Target, a CHRD domain-containing protein: MRSSFRLAGLLVPAVFLTSIAATRVPVADWTAKLAGKDGRKVTGSATVKPTADGKGVDVQVTIDGDTPGATRPWHIHTGSCAKSGGVFGGGRAYSPIIVDAKGHGEAKATVAATPADTTTYYVNIHDSAAAMSIIVACGDLAK

Starting design, a 94-residue minibinder: GAAAARAANERNRDYFLREIRALARQQGEEFLTELAADFEWFFENFVRRQPKPRRLSLERMARDFLTYVEVAQGGELVARAREVLAGLVRQGEQ

Predicted starting complex, target first:
Amino acid sequence: MRSSFRLAGLLVPAVFLTSIAATRVPVADWTAKLAGKDGRKVTGSATVKPTADGKGVDVQVTIDGDTPGATRPWHIHTGSCAKSGGVFGGGRAYSPIIVDAKGHGEAKATVAATPADTTTYYVNIHDSAAAMSIIVACGDLAK
Amino acid sequence: GAAAARAANERNRDYFLREIRALARQQGEEFLTELAADFEWFFENFVRRQPKPRRLSLERMARDFLTYVEVAQGGELVARAREVLAGLVRQGEQ
């Protein structure tokens, strides 16, 4: 019987640690549920995923129940819907949402910045370029 | 009509970009180079791509752009941008 080479368990630890540590890249998605402000019936969602190179994030936003033909600026901001903050990354990353005839809109952004674990973030949908301070919908980002 | 509004807006775009870029070259400041890039992006996304264009004067186009700058860049940068754009509006209306 031998076989005392039950080292199979002992030999595996070193290979086991090396294989797991070397090949895994964490993937953490953030999501927000967007709710209309001031009685608006706009709803939506946003998803934030790390870019493949790890140097930023890819963002996708959708809204429904909005005004056909509207052009809506939108951003990820630092802070929360209750306590506003500045734009995350650069404003030029966020091409506006153009709302179609059915009241649906979508947009994507690639932001060359990595969110900090010590900061909270949210998504604003603004009324228009002329009325950025009017918020149509908002949602806090959560893991 | 829509074609006339688009053409007028494109002339005002060309004026602002030419003048901001000239200031950037003359003064060598990164702020002005970035301001031109922000204006070009703003115009493309919020003026040119409008399905129902409306003619914007130099003053109104500058005002709408400054509202974008305030949200996207913050209040400190908007004060500098306002001084530049106010000067260019006065110059272009002469």

The binder meets the target mainly through helices 2 and 3. On helix 2, Glu34 and Asp38 form salt bridges with target Arg92, while Trp41 hydrogen-bonds to that arginine's backbone and rests against target Arg92, Tyr94 and Ser95. Binder Asn45 touches target Pro96, and binder Phe46 lies against target Thr71, Pro73, Pro96 and Ala129.

In the following loop, binder Gln50 hydrogen-bonds to target Thr71. On helix 3, Asp64 meets target Ala130, while Thr67, Tyr68 and Val71 gather around target Met132.

All structures here are computed models, and all binding outcomes are predictions rather than measurements. Each candidate is built from, and compared with, the best design so far, called the parent.

## Position 67

What is the expected affinity change for T67Y? A large decrease, so the parent stays.

Binder Thr67 sits against target Met132, and with tyrosine there the candidate has no reliable bound arrangement. The ring probably needs more room than this part of the interface offers.

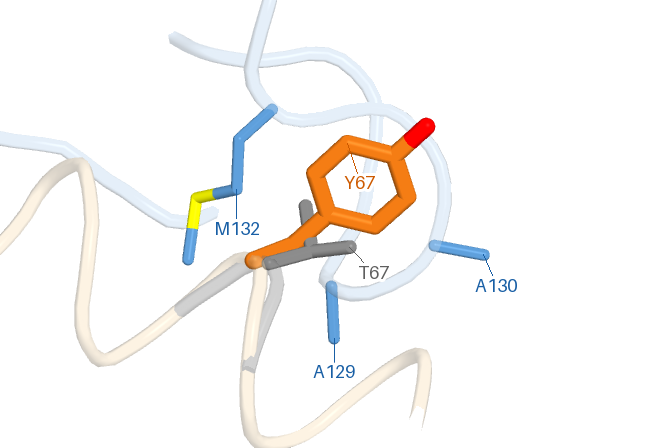
T67Y is shown with the old side chain in gray, the new one in orange, and target Ala129, Ala130 and Met132 in blue. Each close-up shows one of several predicted models, with close polar atoms joined by dashes; the description keeps to bonds found in a majority of the models.

## Positions 42 and 46

Is F42Y together with F46V an improvement or a regression? A severe regression in predicted binding, and neither replacement is kept.

In the parent, Phe42 grazes target Ala129, and Phe46 covers the patch around target Pro73 and Pro96. The candidate cannot be placed with confidence. Valine may leave that patch uncovered, or the new hydroxyl at 42 may fit poorly, but the effects cannot be separated.

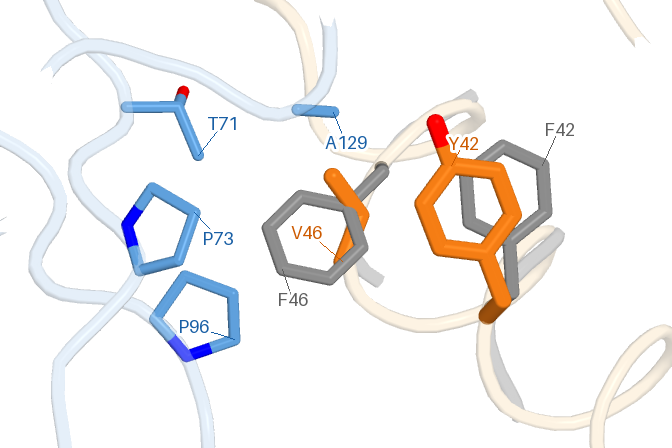
F42Y and F46V appear with target Thr71, Pro73, Pro96 and Ala129.

## Positions 3 and 78

Does binding rise after A3E and V78A? Yes, it is predicted to rise, and this candidate becomes the parent.

Binder position 3 lies in helix 1 and position 78 in helix 4. Neither keeps a steady contact with the target before or after, so the contacts do not explain the gain, and neither replacement can claim it alone.

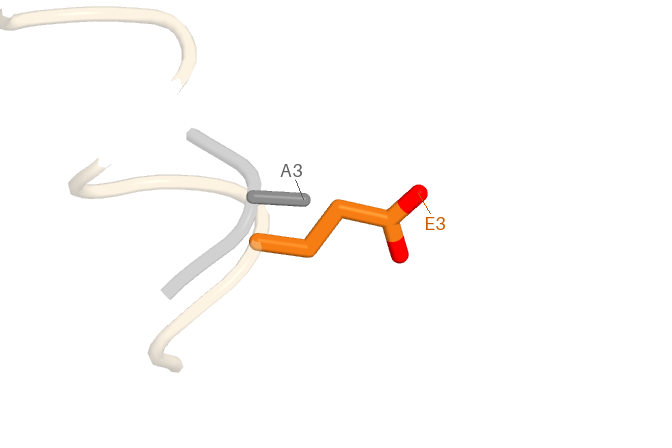
A3E is shown with no target residue near enough to draw.

## Position 34

Does the E34D candidate bind more tightly or more loosely than the parent? More loosely, by prediction, so Glu34 stays.

Binder Glu34 forms a salt bridge with target Arg92, whereas aspartate hardly reaches it. The charge is unchanged, which suggests that the loss comes from shortening the side chain by one methylene group.

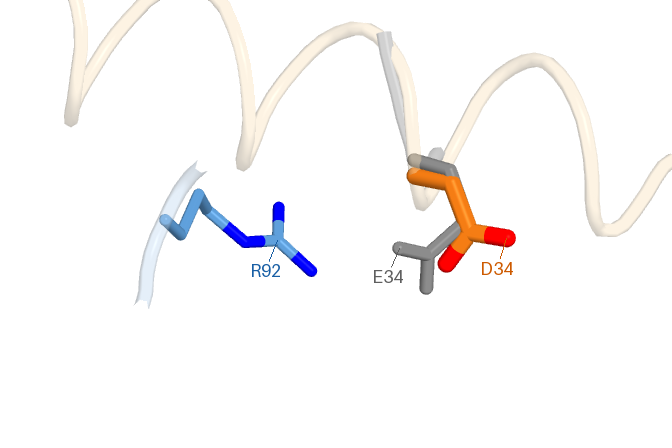
E34D is drawn beside target Arg92.

## Positions 37 and 46

Were the binder to carry A37G and F46Y, how would it fare? It is expected to be on par with the parent, which is retained.

Binder position 37 only brushes target Arg92 as either alanine or glycine. Tyr46 keeps the phenylalanine's contacts with target Thr71, Pro73, Pro96 and Ala129, so either ring seems acceptable. Binder Glu34 gains a backbone hydrogen bond with target Arg92, without a net benefit.

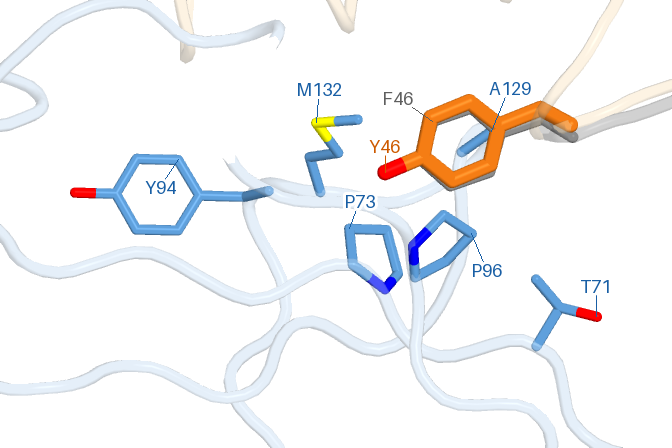
F46Y appears among target Thr71, Pro73, Tyr94, Pro96, Ala129 and Met132.

## Positions 45 and 46

Could N45M with F46I cost the binder some of its grip? Yes, the modelled grip loosens greatly, and both are discarded.

Binder Asn45 and Phe46 both lean on target Pro96 in the parent, but the candidate finds no dependable placement. Again a branched aliphatic residue at 46 accompanies a large loss. This hints that the target's prolines prefer a flat ring, although a second replacement clouds each case.

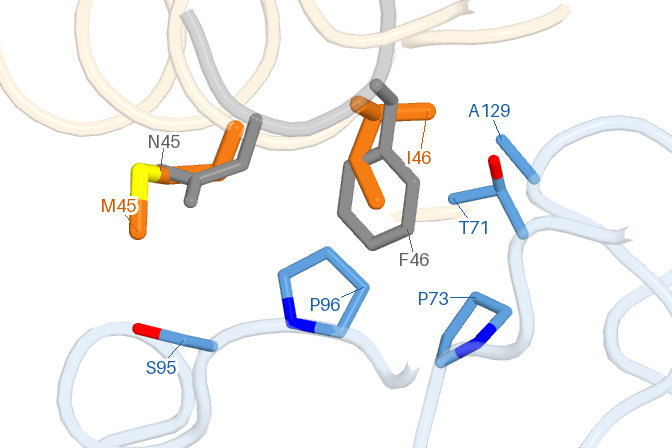
N45M and F46I are shown with target Thr71, Pro73, Ser95, Pro96 and Ala129.

## An amide at 34

What change in affinity is expected from E34Q? None to speak of, and the parent keeps its glutamate.

The salt bridge to target Arg92 becomes a hydrogen bond, and binder Thr67 picks up a contact with target Ala130. Glutamine has glutamate's length without its charge. Set beside E34D, this suggests that reach matters more than charge here.

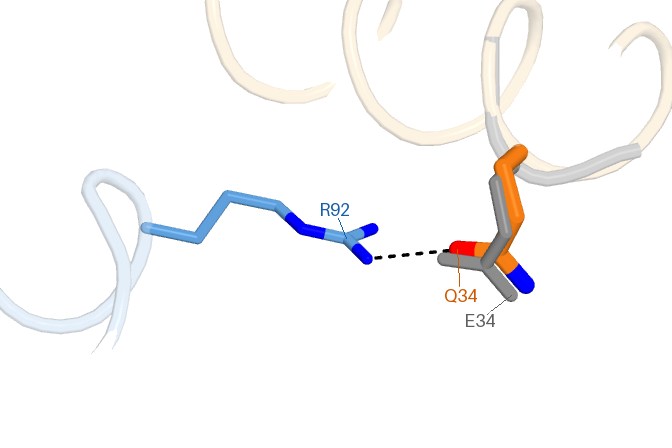
E34Q is drawn next to target Arg92.

## Position 68

Is Y68R a step forward or back for binding? A long step back in the prediction, so it is dropped.

Binder Tyr68 lies against target Met132, and the arginine candidate has no trustworthy docked position. Aromatic rings pair well with methionine's sulfur-containing side chain, and a flexible, charged residue is probably a poor substitute.

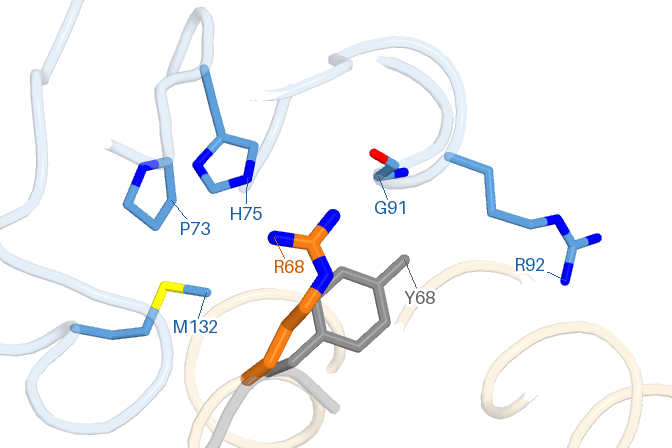
Y68R, laid onto the parent's pose, is shown with target Pro73, His75, Gly91, Arg92 and Met132.

## Lysine at 68

Does binding rise with Y68K? No, computed binding falls steeply, and Tyr68 remains.

Lysine also leaves the complex uncertain. Both replacements remove the ring beside target Met132 and bring positive charge into the neighbourhood of target Arg92, and either effect could contribute.

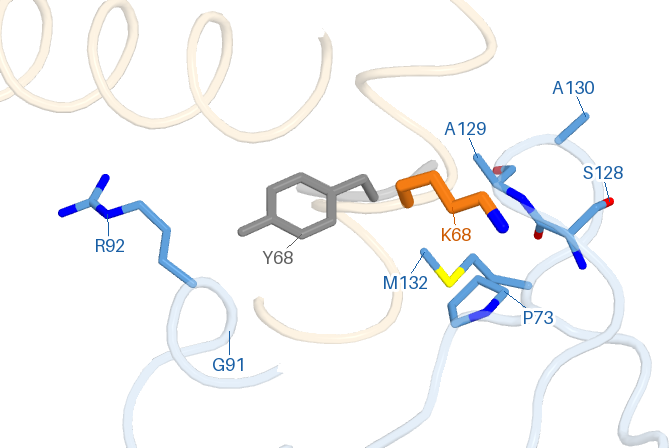
Y68K is overlaid on the parent's pose near target residues including Arg92, Ala129 and Met132.

## Position 45

Would N45D make the binder hold more tightly or more loosely? Far more loosely, according to the model, so the parent stands.

Binder Asn45 touches target Pro96, and although aspartate is nearly the same size, no convincing complex emerges. A plausible reason is the cost of drawing a charged group out of water to sit against a nonpolar proline.

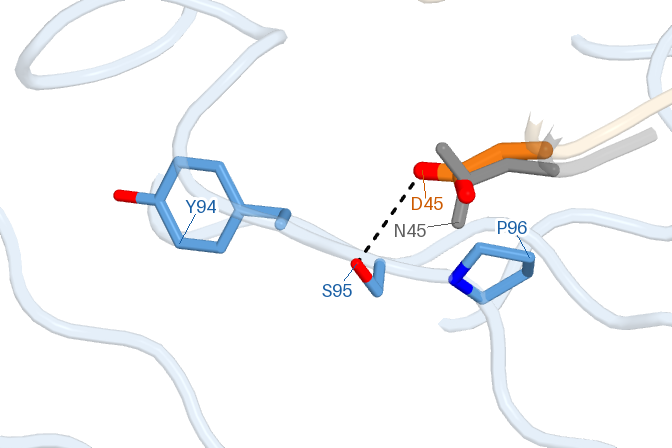
N45D appears beside target Tyr94, Ser95 and Pro96.

## Position 42

How would the binder fare with F42P? Much worse than the parent in predicted binding, and the replacement is rejected.

Binder Phe42 makes only glancing contact with target Ala129, yet the proline candidate has no clear binding mode. Proline lacks the backbone hydrogen that a helix needs, so it may distort helix 2 and displace the interface residues around it.

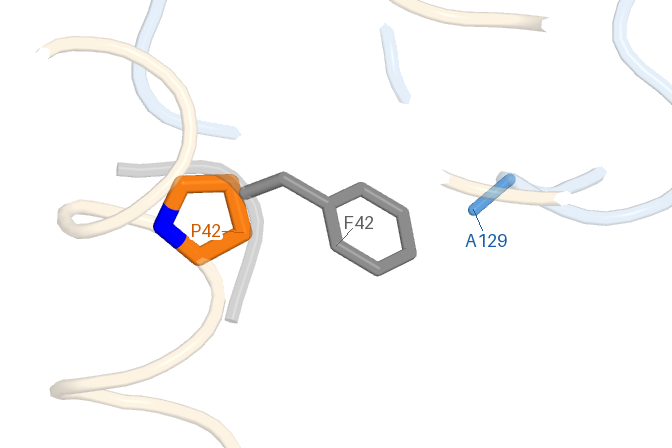
F42P is laid onto the parent's pose beside target Ala129.

## Position 64

Could D64F weaken the binder's hold? Yes, the predicted hold weakens sharply, so Asp64 stays.

The aspartate touches target Ala130, and phenylalanine reaches both Ala129 and Ala130, while binder Trp41 loses contact with target Ser95. The bulky ring may shift the binder, though these small changes hardly account for so large a loss. Added local contact need not make a better interface.

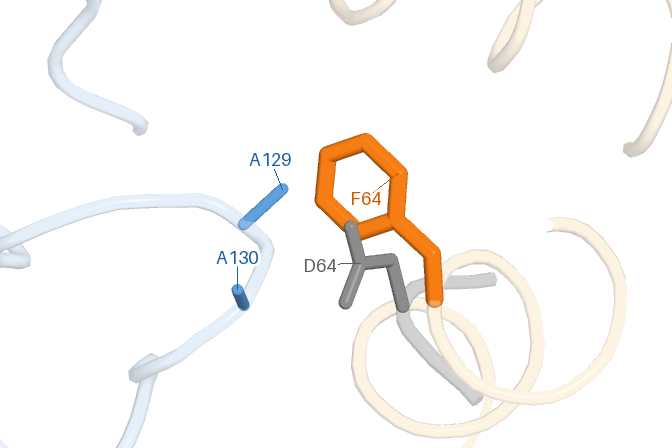
D64F is shown with target Ala129 and Ala130.

## Position 72

What is A72V expected to do to affinity? Increase it, and this candidate is the new parent.

On helix 3, Ala72 only skims target Val87 and Gly91, whereas valine settles against Gly91. Glycine leaves its backbone exposed, and a slightly larger nonpolar side chain probably fills the space above it.

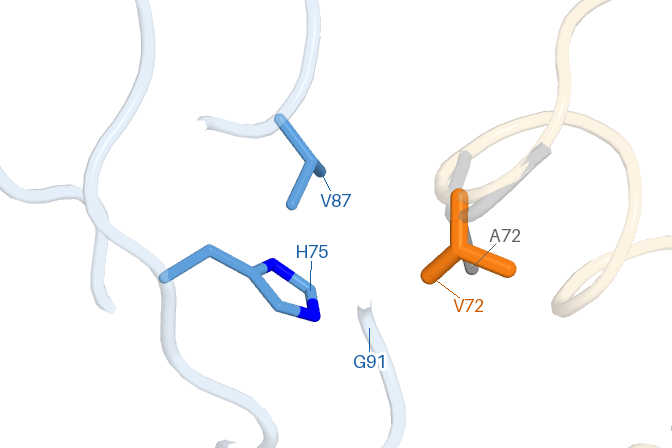
A72V appears with target His75, Val87 and Gly91.

## Position 69

Is V69Y an improvement or a regression? A predicted improvement, and it is carried forward.

Neither valine nor tyrosine at this helix 3 position steadily touches the target, but the neighbours gain contacts. Binder Thr67 now meets target Ala130, binder Tyr68 meets target Ala129, and binder Val72 meets target His75. The tyrosine may act indirectly, by adjusting how the helix sits.

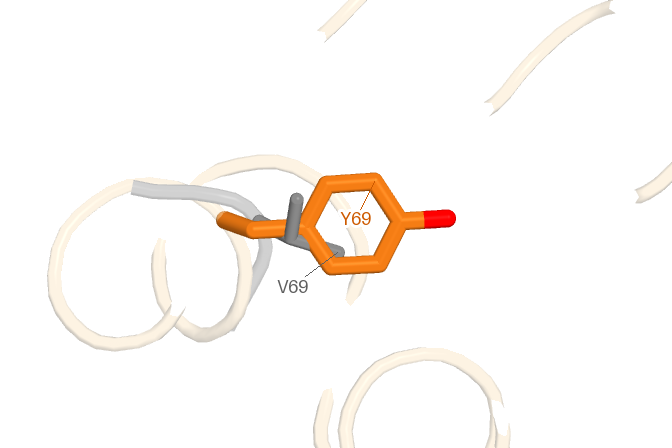
V69Y is shown without target residues, as none is close enough to draw.

## Position 37

Does binding rise after A37I? No, it stays about level in the model, and Ala37 is retained.

Isoleucine lies against target Arg92, which alanine only grazes. Glycine here, tried alongside F46Y, also makes little difference, so side-chain size at 37 appears to matter little.

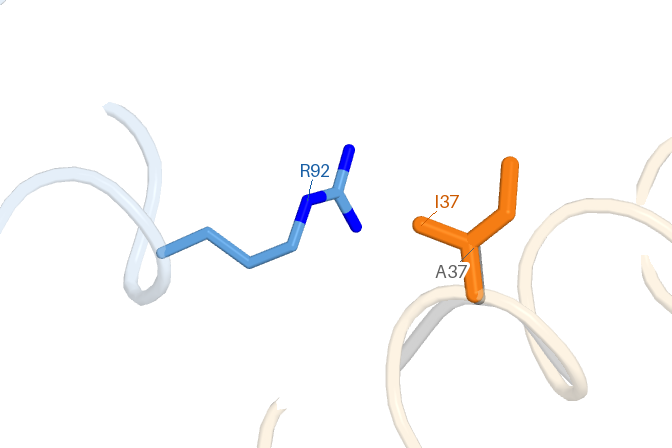
A37I is drawn beside target Arg92.

## Positions 41 and 68

Does a candidate with W41N and Y68R bind more tightly or more loosely? It is predicted to bind far more loosely, and neither replacement is adopted.

In the parent, Trp41 covers target Arg92, Tyr94 and Ser95, while Tyr68 meets target Ala129 and Met132. Without these rings, the binder cannot be docked reliably. Y68R alone causes a large loss in an earlier parent, so this result says little about asparagine at 41.

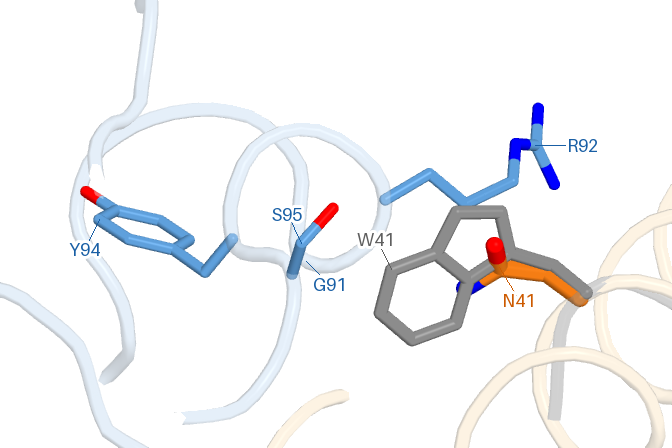
W41N is overlaid on the parent's pose with target Gly91, Arg92, Tyr94 and Ser95.

## Phenylalanine at 41

Were the binder to carry W41F, how would it compare with the parent? It is expected to bind better, and the replacement is kept.

Phenylalanine gives up tryptophan's contacts with target Tyr94 and Ser95 but stays against target Arg92, which binder Ala37 now contacts more fully. The smaller ring may let helix 2 fit more closely around the arginine.

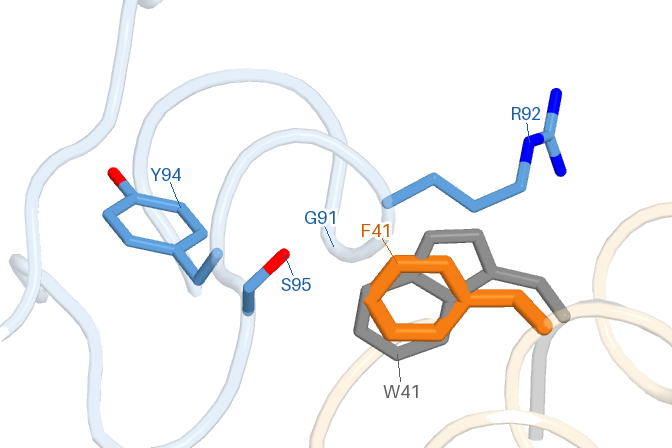
W41F is shown with target Gly91, Arg92, Tyr94 and Ser95.

## The resulting design

The best design overall is: GAEAARAANERNRDYFLREIRALARQQGEEFLTELAADFEFFFENFVRRQPKPRRLSLERMARDFLTYYEVVQGGELAARAREVLAGLVRQGEQ

It carries A3E, W41F, V69Y, A72V and V78A. Its interface is modelled with confidence, and its predicted binding is far better than the starting design's.

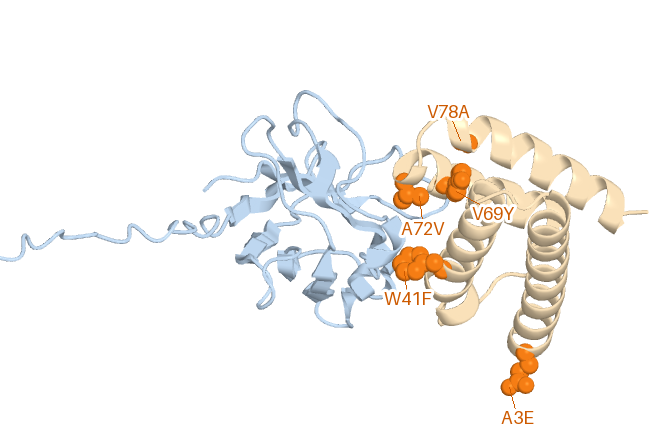
The whole final complex shows the target in pale blue, the binder in pale orange, and side chains that differ from the start as orange spheres.

What, then, does this target want from a binder? Around target Arg92, the predictions favor a polar side chain with enough reach at binder position 34, either glutamate or glutamine, and phenylalanine over tryptophan at 41. At target Pro73 and Pro96, they favor neutral Asn45 and appear to prefer an aromatic ring at 46. Binder Asp38 and Gln50 supply polar links to target Arg92 and Thr71 respectively, though neither is tested by replacement.

Along target Ala129, Ala130 and Met132, the favored binder keeps Phe42, compact Asp64 and Thr67, aromatic Tyr68 and the untested Val71. Valine at 72 suits target His75, Val87 and Gly91, and tyrosine at 69 helps without steady contact of its own.

The predictions argue against shortening the side chain at 34, putting proline at 42, placing negative charge at 45 or positive charge at 68, and introducing bulky rings at 64 or 67.